How does a small protein grip a surface where greasy side chains lie among charged groups and backbone atoms that would otherwise bond to water? It must cover the former without stranding the latter. That is the problem facing a 70-residue minibinder against a DUF4252 domain-containing protein from Bacteroidales. Every structure and outcome here comes from a computed model of the complex, and none has been confirmed by experiment.

Target sequence: MKQKMRYILSALLLMVTISISAQEGLYIGDIFAHYGKRHGSTMVQLSADVLKAYDITLYKSLSFRPDASGPYNWTWIMACVDQDKHRAKKIKETVFDGNLKSGYYQLPQVKKGINRFILFKTDDKRKRATLIYIEGTLNSAELVSMLFSKK

Starting binder: NKLKEEFEKLAEKLYKKMNGGLEISKYPGDDENDARYESALFQLDVLEALDQRARRRSRSRSRSRSRSRS

The two are predicted to dock like this:
Amino acid sequence: MKQKMRYILSALLLMVTISISAQEGLYIGDIFAHYGKRHGSTMVQLSADVLKAYDITLYKSLSFRPDASGPYNWTWIMACVDQDKHRAKKIKETVFDGNLKSGYYQLPQVKKGINRFILFKTDDKRKRATLIYIEGTLNSAELVSMLFSKK
Amino acid sequence: NKLKEEFEKLAEKLYKKMNGGLEISKYPGDDENDARYESALFQLDVLEALDQRARRRSRSRSRSRSRSRS
């Protein structure tokens, strides 16, 4: 019935692959996990040395093609974002025709002094989506200013 | 200064990867290529804004960098 060694080994293997689960409390982590190694996806994670100069402790971005059908389609992606959105302290979204176009979400701190941000953007036909997750000591006013500067 | 150079190299690598990517697809690729380009631009805009913040906006060349985005 209970095979503690088998469960422990499975949990260890899972923890190694999810040690990055700084996003364990975040449903967008499942988006990174499912789409991150897909053909046609581009995932970027910047090194700590690069991030130090920017008051950032973690930067992950993912550019991916939402599945047209199946269990990880647009509806599932939006469900992940919606779940994390419910905890957000600040929300700024652009919605077009009932569909999310872009979103900015500042999440509650988990580590003292470390702010967490989710940024999401997609095109009108939902051919590609971009998800960015940032942790750092930068404040939300600076990040909001960056996102709403006009080109 | 070395970290700044590494940041710029990574941003350039990301830009090149997006530009050199799926141009040769079974579809004509207009919408697909536009979507990849928009995604790359968004990511680069975020990285550039972070870089501009770090530079302290002294009389450096931040103006030219914001100009180079399209």

Replacements are always in the binder. Each variant is built on and compared with the incumbent, the best design so far.

What happens when L3A in the first helix joins S39E, F42H and A49V in the second? The calculation strongly disfavors this variant and cannot place it reliably. Originally, F42 rests against target L119, K121, T130 and I132, while S39 hydrogen-bonds to target S63 and T130. A more polar ring and a longer, charged side chain may fit poorly there, though neither is tested alone.

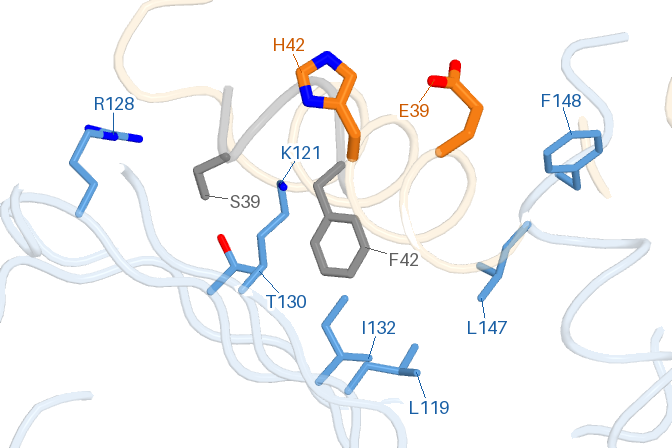
F42H and S39E near target L119, K121, R128, T130 and I132, with old side chains gray, new ones orange and target residues blue. Dashes in these pictures mark polar contacts in a single prediction; some don't hold up in repeat predictions, and the text doesn't count them.

How do E6S, L10F and K17S in the first helix fare with L47I in the second? Predicted affinity is essentially unchanged, and the starting design stays. F10 lies against target L46 and V50, where leucine only grazed L46, but I47 gives up the contact with target Y59. The two effects may cancel.

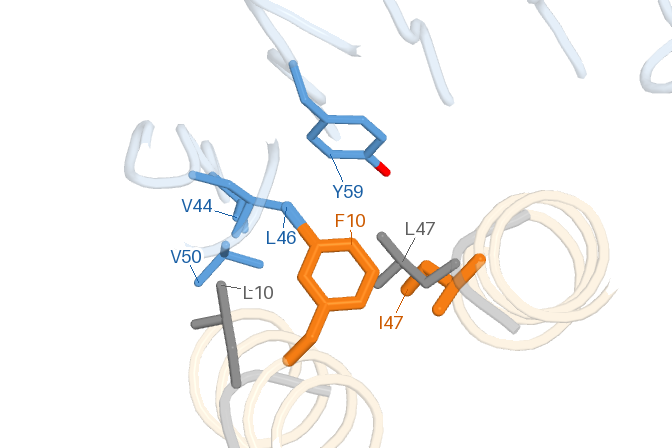
L10F and L47I beside target V44, L46, V50 and Y59.

What about M18Y in the first helix with E32N in a loop? The pair is expected to reduce affinity, and no trustworthy pose emerges. Neutral asparagine cannot keep E32's salt bridges to target R65 and R128, and a rigid tyrosine may not fit where flexible methionine meets target T42.

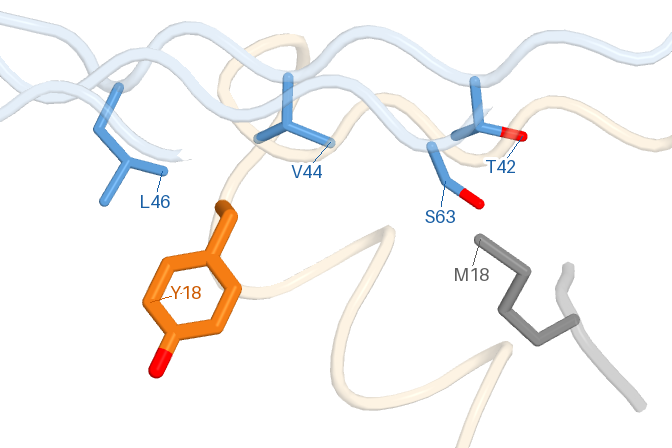
M18Y, overlaid on the earlier pose, near target T42, V44, L46 and S63.

What follows from R36E and Q52K, both in the second helix? The result is a large predicted gain, and this becomes the incumbent. R36 sat near the like charge of target R128, whereas E36 forms a salt bridge with target R65. The binder also shifts, bringing M18 against target L46, V50 and Y54 while F42 leaves target L119 and I132. Charge matching may help, but K52, despite having no lasting target contact, cannot be denied a share.

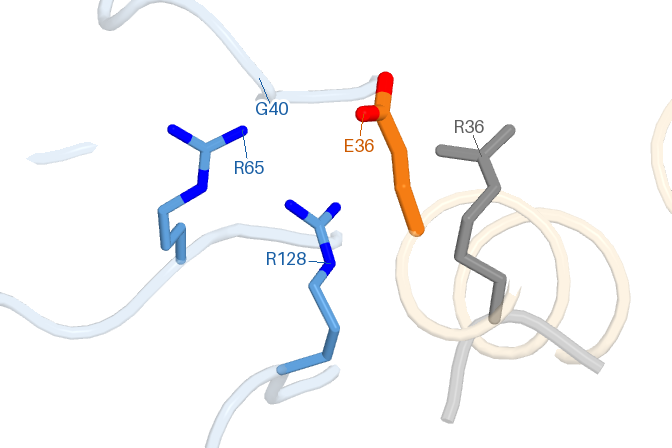
R36E beside target G40, R65 and R128.

How does the new incumbent respond to K16R, E23D, K26G and L50Q? They are predicted to destabilize the complex greatly, leaving its arrangement uncertain. L50, in the second helix, had nestled against target Y54 and I56, a poor setting for a polar amide. In the binder's strand, glycine removes the side chain that met target T42 and may loosen the backbone.

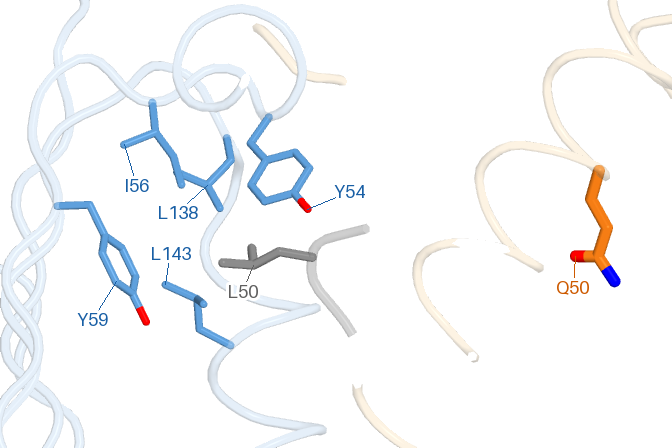
L50Q, overlaid on the earlier pose, among target Y54, I56, Y59, L138 and L143.

What if the strand takes L22Y, E23I and K26T, and the second helix takes R57Y? This variant is far inferior by the score. The strand keeps its backbone bond to target Q45 and its contact with target T42, but Y27 slips off target S41, and R57's salt bridge to target D55 disappears. Losing that charge pair is a plausible contributor.

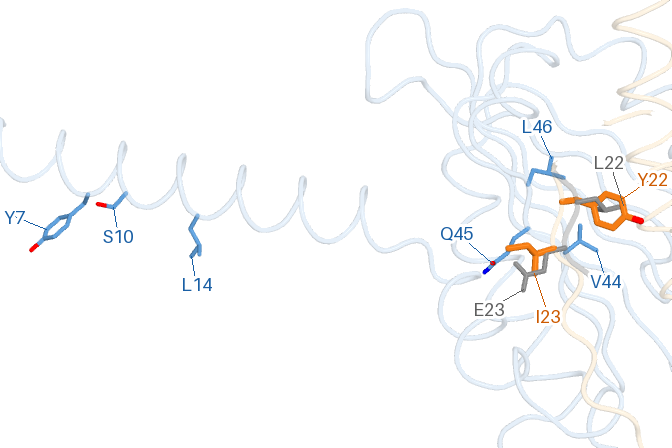
E23I and L22Y near target V44, Q45 and L46.

Where do E36R and A40L, a helical turn apart, lead? They bring a large predicted loss. Arginine trades the salt bridge with target R65 for closeness to positive target R128, and L40 loses alanine's contact with target T42. Leucine may be too bulky here, so the charge reversal alone cannot be blamed.

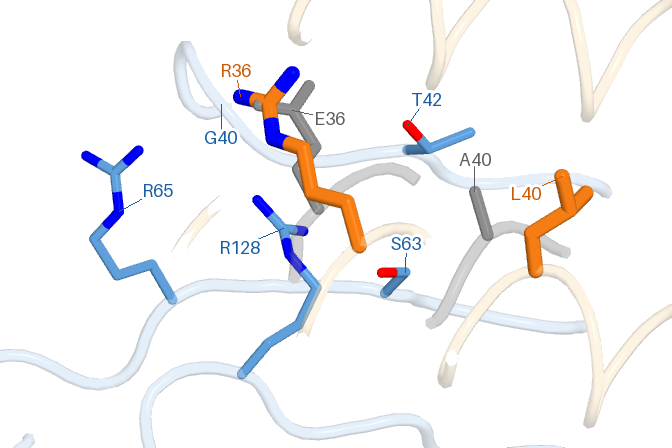
E36R and A40L near target T42, S63, R65 and R128.

What comes of K26I in the strand and V46L in the second helix? The calculation disfavors them. L46 of the binder meets target I132 and M146 just as valine did, but I26 only brushes target T42, and Y27 no longer rests on target S41. A less well seated strand may be the cost, whichever replacement causes it.

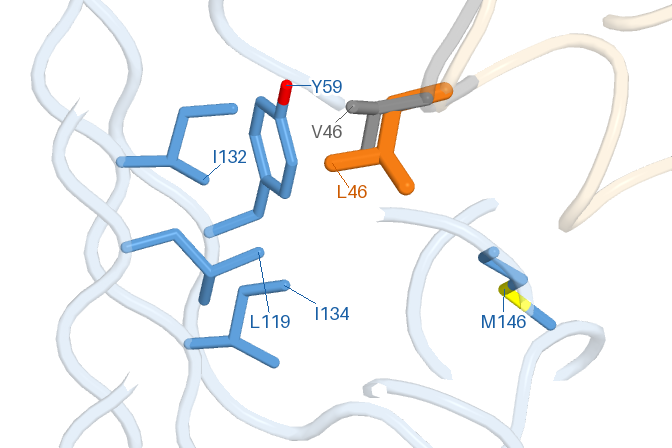
V46L among target Y59, L119, I132 and M146.

Does it matter if the helices carry Y15N and E36K? Expected affinity hardly moves, and the incumbent is retained. Position 15 has no persistent target contact either way. K36 still lies against target R128 but forfeits the bridge to target R65, while S39 gains a backbone hydrogen bond to target T130. This suggests that a negative charge at position 36 is dispensable.

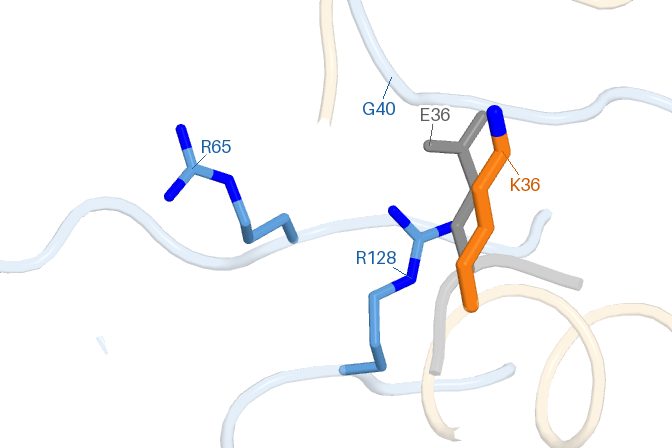
E36K beside target G40, R65 and R128.

How do D31L in the loop and S39D in the second helix turn out? Together they are predicted to destabilize the complex. D39 turns serine's hydrogen bond with target R128 into a salt bridge, but L31 abandons a bridge to target R65. The new pair may not repay that loss plus the cost of stripping water from aspartate.

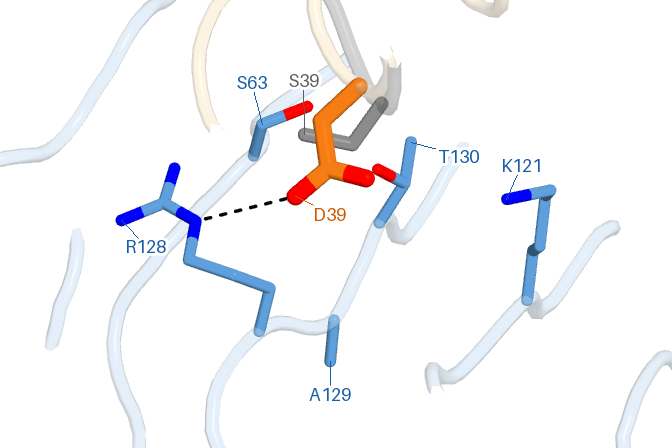
S39D near target S63, K121, R128 and T130.

What is the effect of K16W in the first helix with L22G, E23W and K26Y in the strand? The set is expected to reduce affinity sharply. None of the new residues stays in touch with the target, and position 23 loses its backbone bond to target Q45. The binder moves, taking M18 away from target L46, V50 and Y54. Flexible glycine and bulky rings may together unseat the strand.

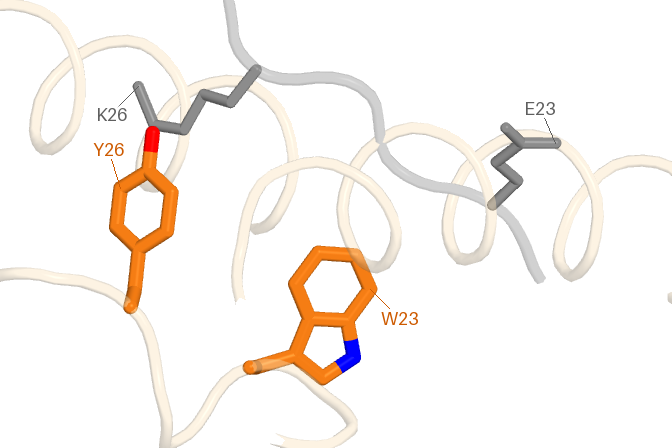
E23W and K26Y, with the old binder overlaid on the new pose.

And K26W in the strand with F42R in the second helix? By the score, this variant is much inferior. W26 preserves the contact with target T42, whereas R42 keeps none of phenylalanine's contacts with target K121, T130 and L147. Putting a positive charge on a partly hydrophobic patch beside a lysine is the likelier problem.

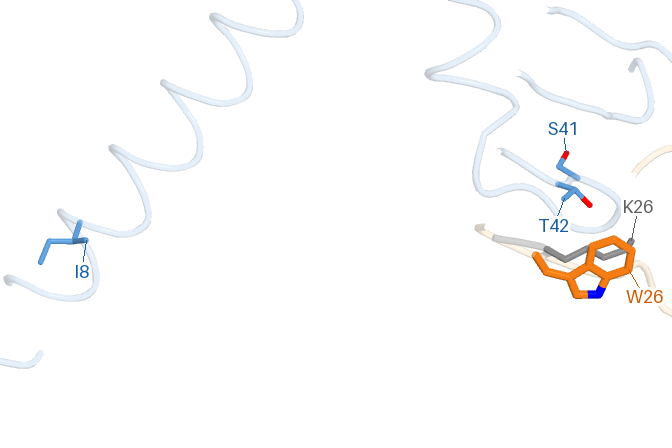
K26W near target I8, S41 and T42.

What do Y27Q in the strand and R53L in the second helix produce? The answer is a predicted loss. Q27 keeps the backbone bond to target S41, and the one to target G40 passes to binder P28. L53 touches target E142 and L143 but cannot reproduce arginine's salt bridges to target D55 and E142 or its bond to the target Y54 backbone. Those polar links probably matter.

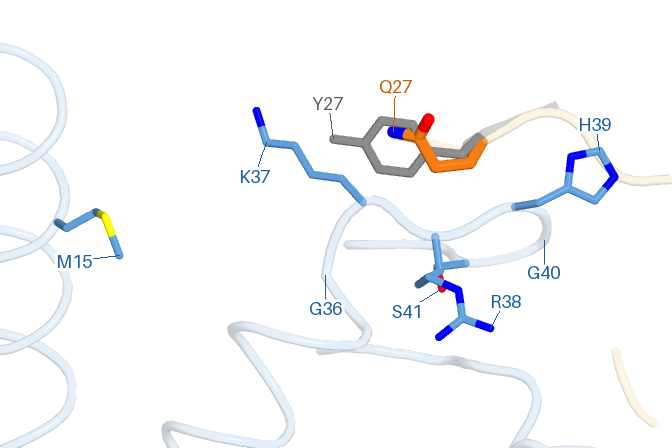
Y27Q beside target K37, R38, G40 and S41.

How does K26Q combine with E36Q, D51V and R57H in the second helix? The combination is heavily disfavored by the calculation. Q26 still meets target T42, but Q36 loses the bridge to target R65, V51 the hydrogen bond to target Y54, and H57 the bridge to target D55. Since lysine was tolerated at position 36, suspicion falls more on positions 51 and 57.

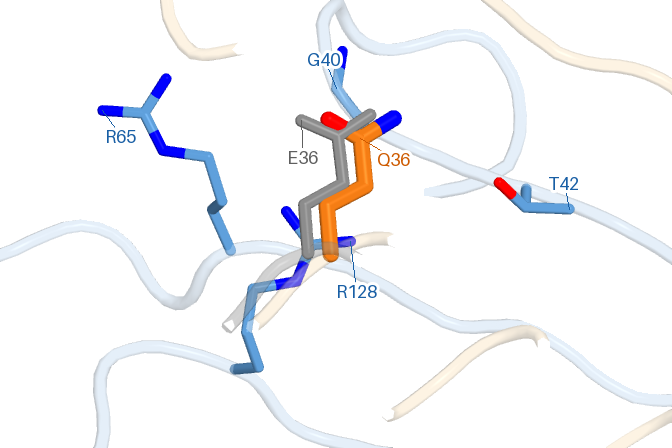
E36Q near target G40, T42, R65 and R128.

What results from S25R and K26Q in the strand with E36R and A40G in the second helix? They are predicted to stabilize the complex, and the variant becomes the incumbent. R25 retains the backbone bond to target M43, and Q26 the contact with target T42. Though still near target R128, R36 now lies against target G40 and hydrogen-bonds to target T42 and the target S41 backbone. Compared with the earlier pairing with leucine, glycine at position 40 may give arginine room, but no variant isolates this.

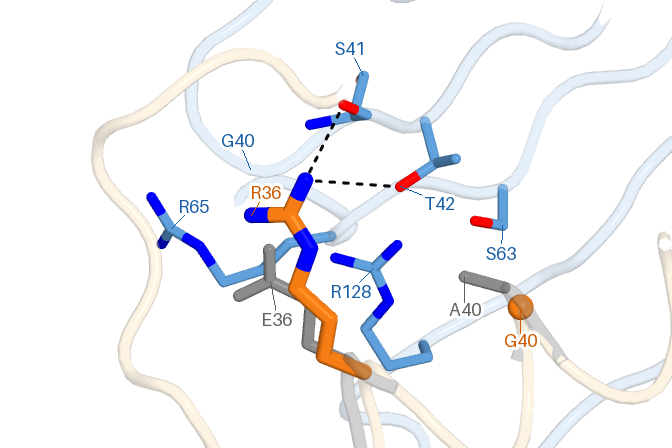
E36R and A40G among target G40, S41, T42, S63, R65 and R128.

What happens with R25P in the strand and A35E in the second helix? A large predicted loss follows, so the incumbent stands. Proline has no backbone amide hydrogen to donate, and the bond to target M43 vanishes. As the pose shifts, binder G21 and E23 also lose their backbone bonds to target S47 and Q45. Broken strand pairing is the likely cause, although E35 also gives up alanine's faint contact with target D123 and R128.

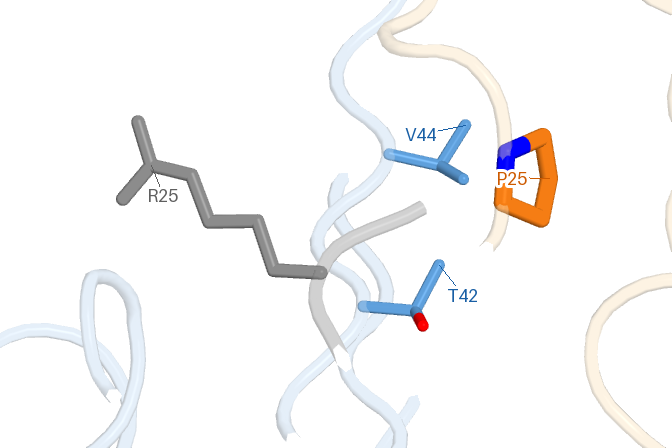
R25P near target T42 and V44, with the old binder overlaid on the new pose.

The best design overall carries S25R, K26Q, A40G and Q52K, with position 36 back at its original arginine. It is far superior to the start by the score, and its interface is modelled with confidence.

Final binder: NKLKEEFEKLAEKLYKKMNGGLEIRQYPGDDENDARYESGLFQLDVLEALDKRARRRSRSRSRSRSRSRS

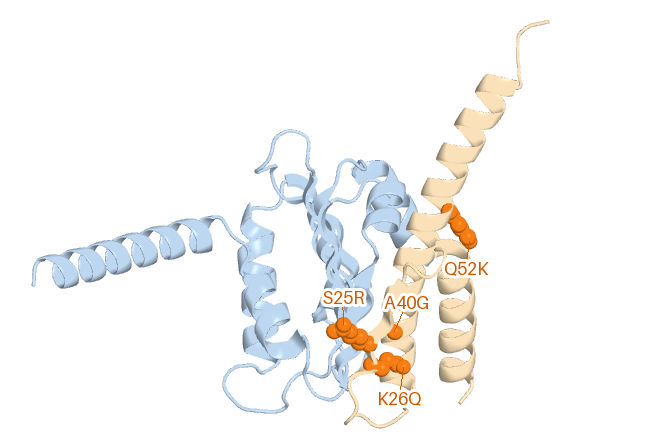
The final complex, with the target pale blue, the binder pale orange and side chains that differ from the start as orange spheres.

The predictions favor a binder that pairs its backbone with the target's strand, joining binder positions 21, 23, 25, 27 and 28 to the target stretch from G40 to S47. They also favor hydrophobic side chains on the helices: M18 against target L46, V50 and Y54, F42 and V46 against target I132, and L50 against target Y54 and I56.

Around this core, the calculation prefers D51 bonded to target Y54, and arginines at positions 53 and 57 facing the acidic patch of target D55 and E142. Position 36 accepts either charge depending on its neighbors, and position 40 appears best kept small. Because the replacements came in groups, the cautions are inferences too: avoid proline or glycine within the strand, polar side chains at positions 42 and 50, acids at position 39, and loss of the positive charges facing target D55.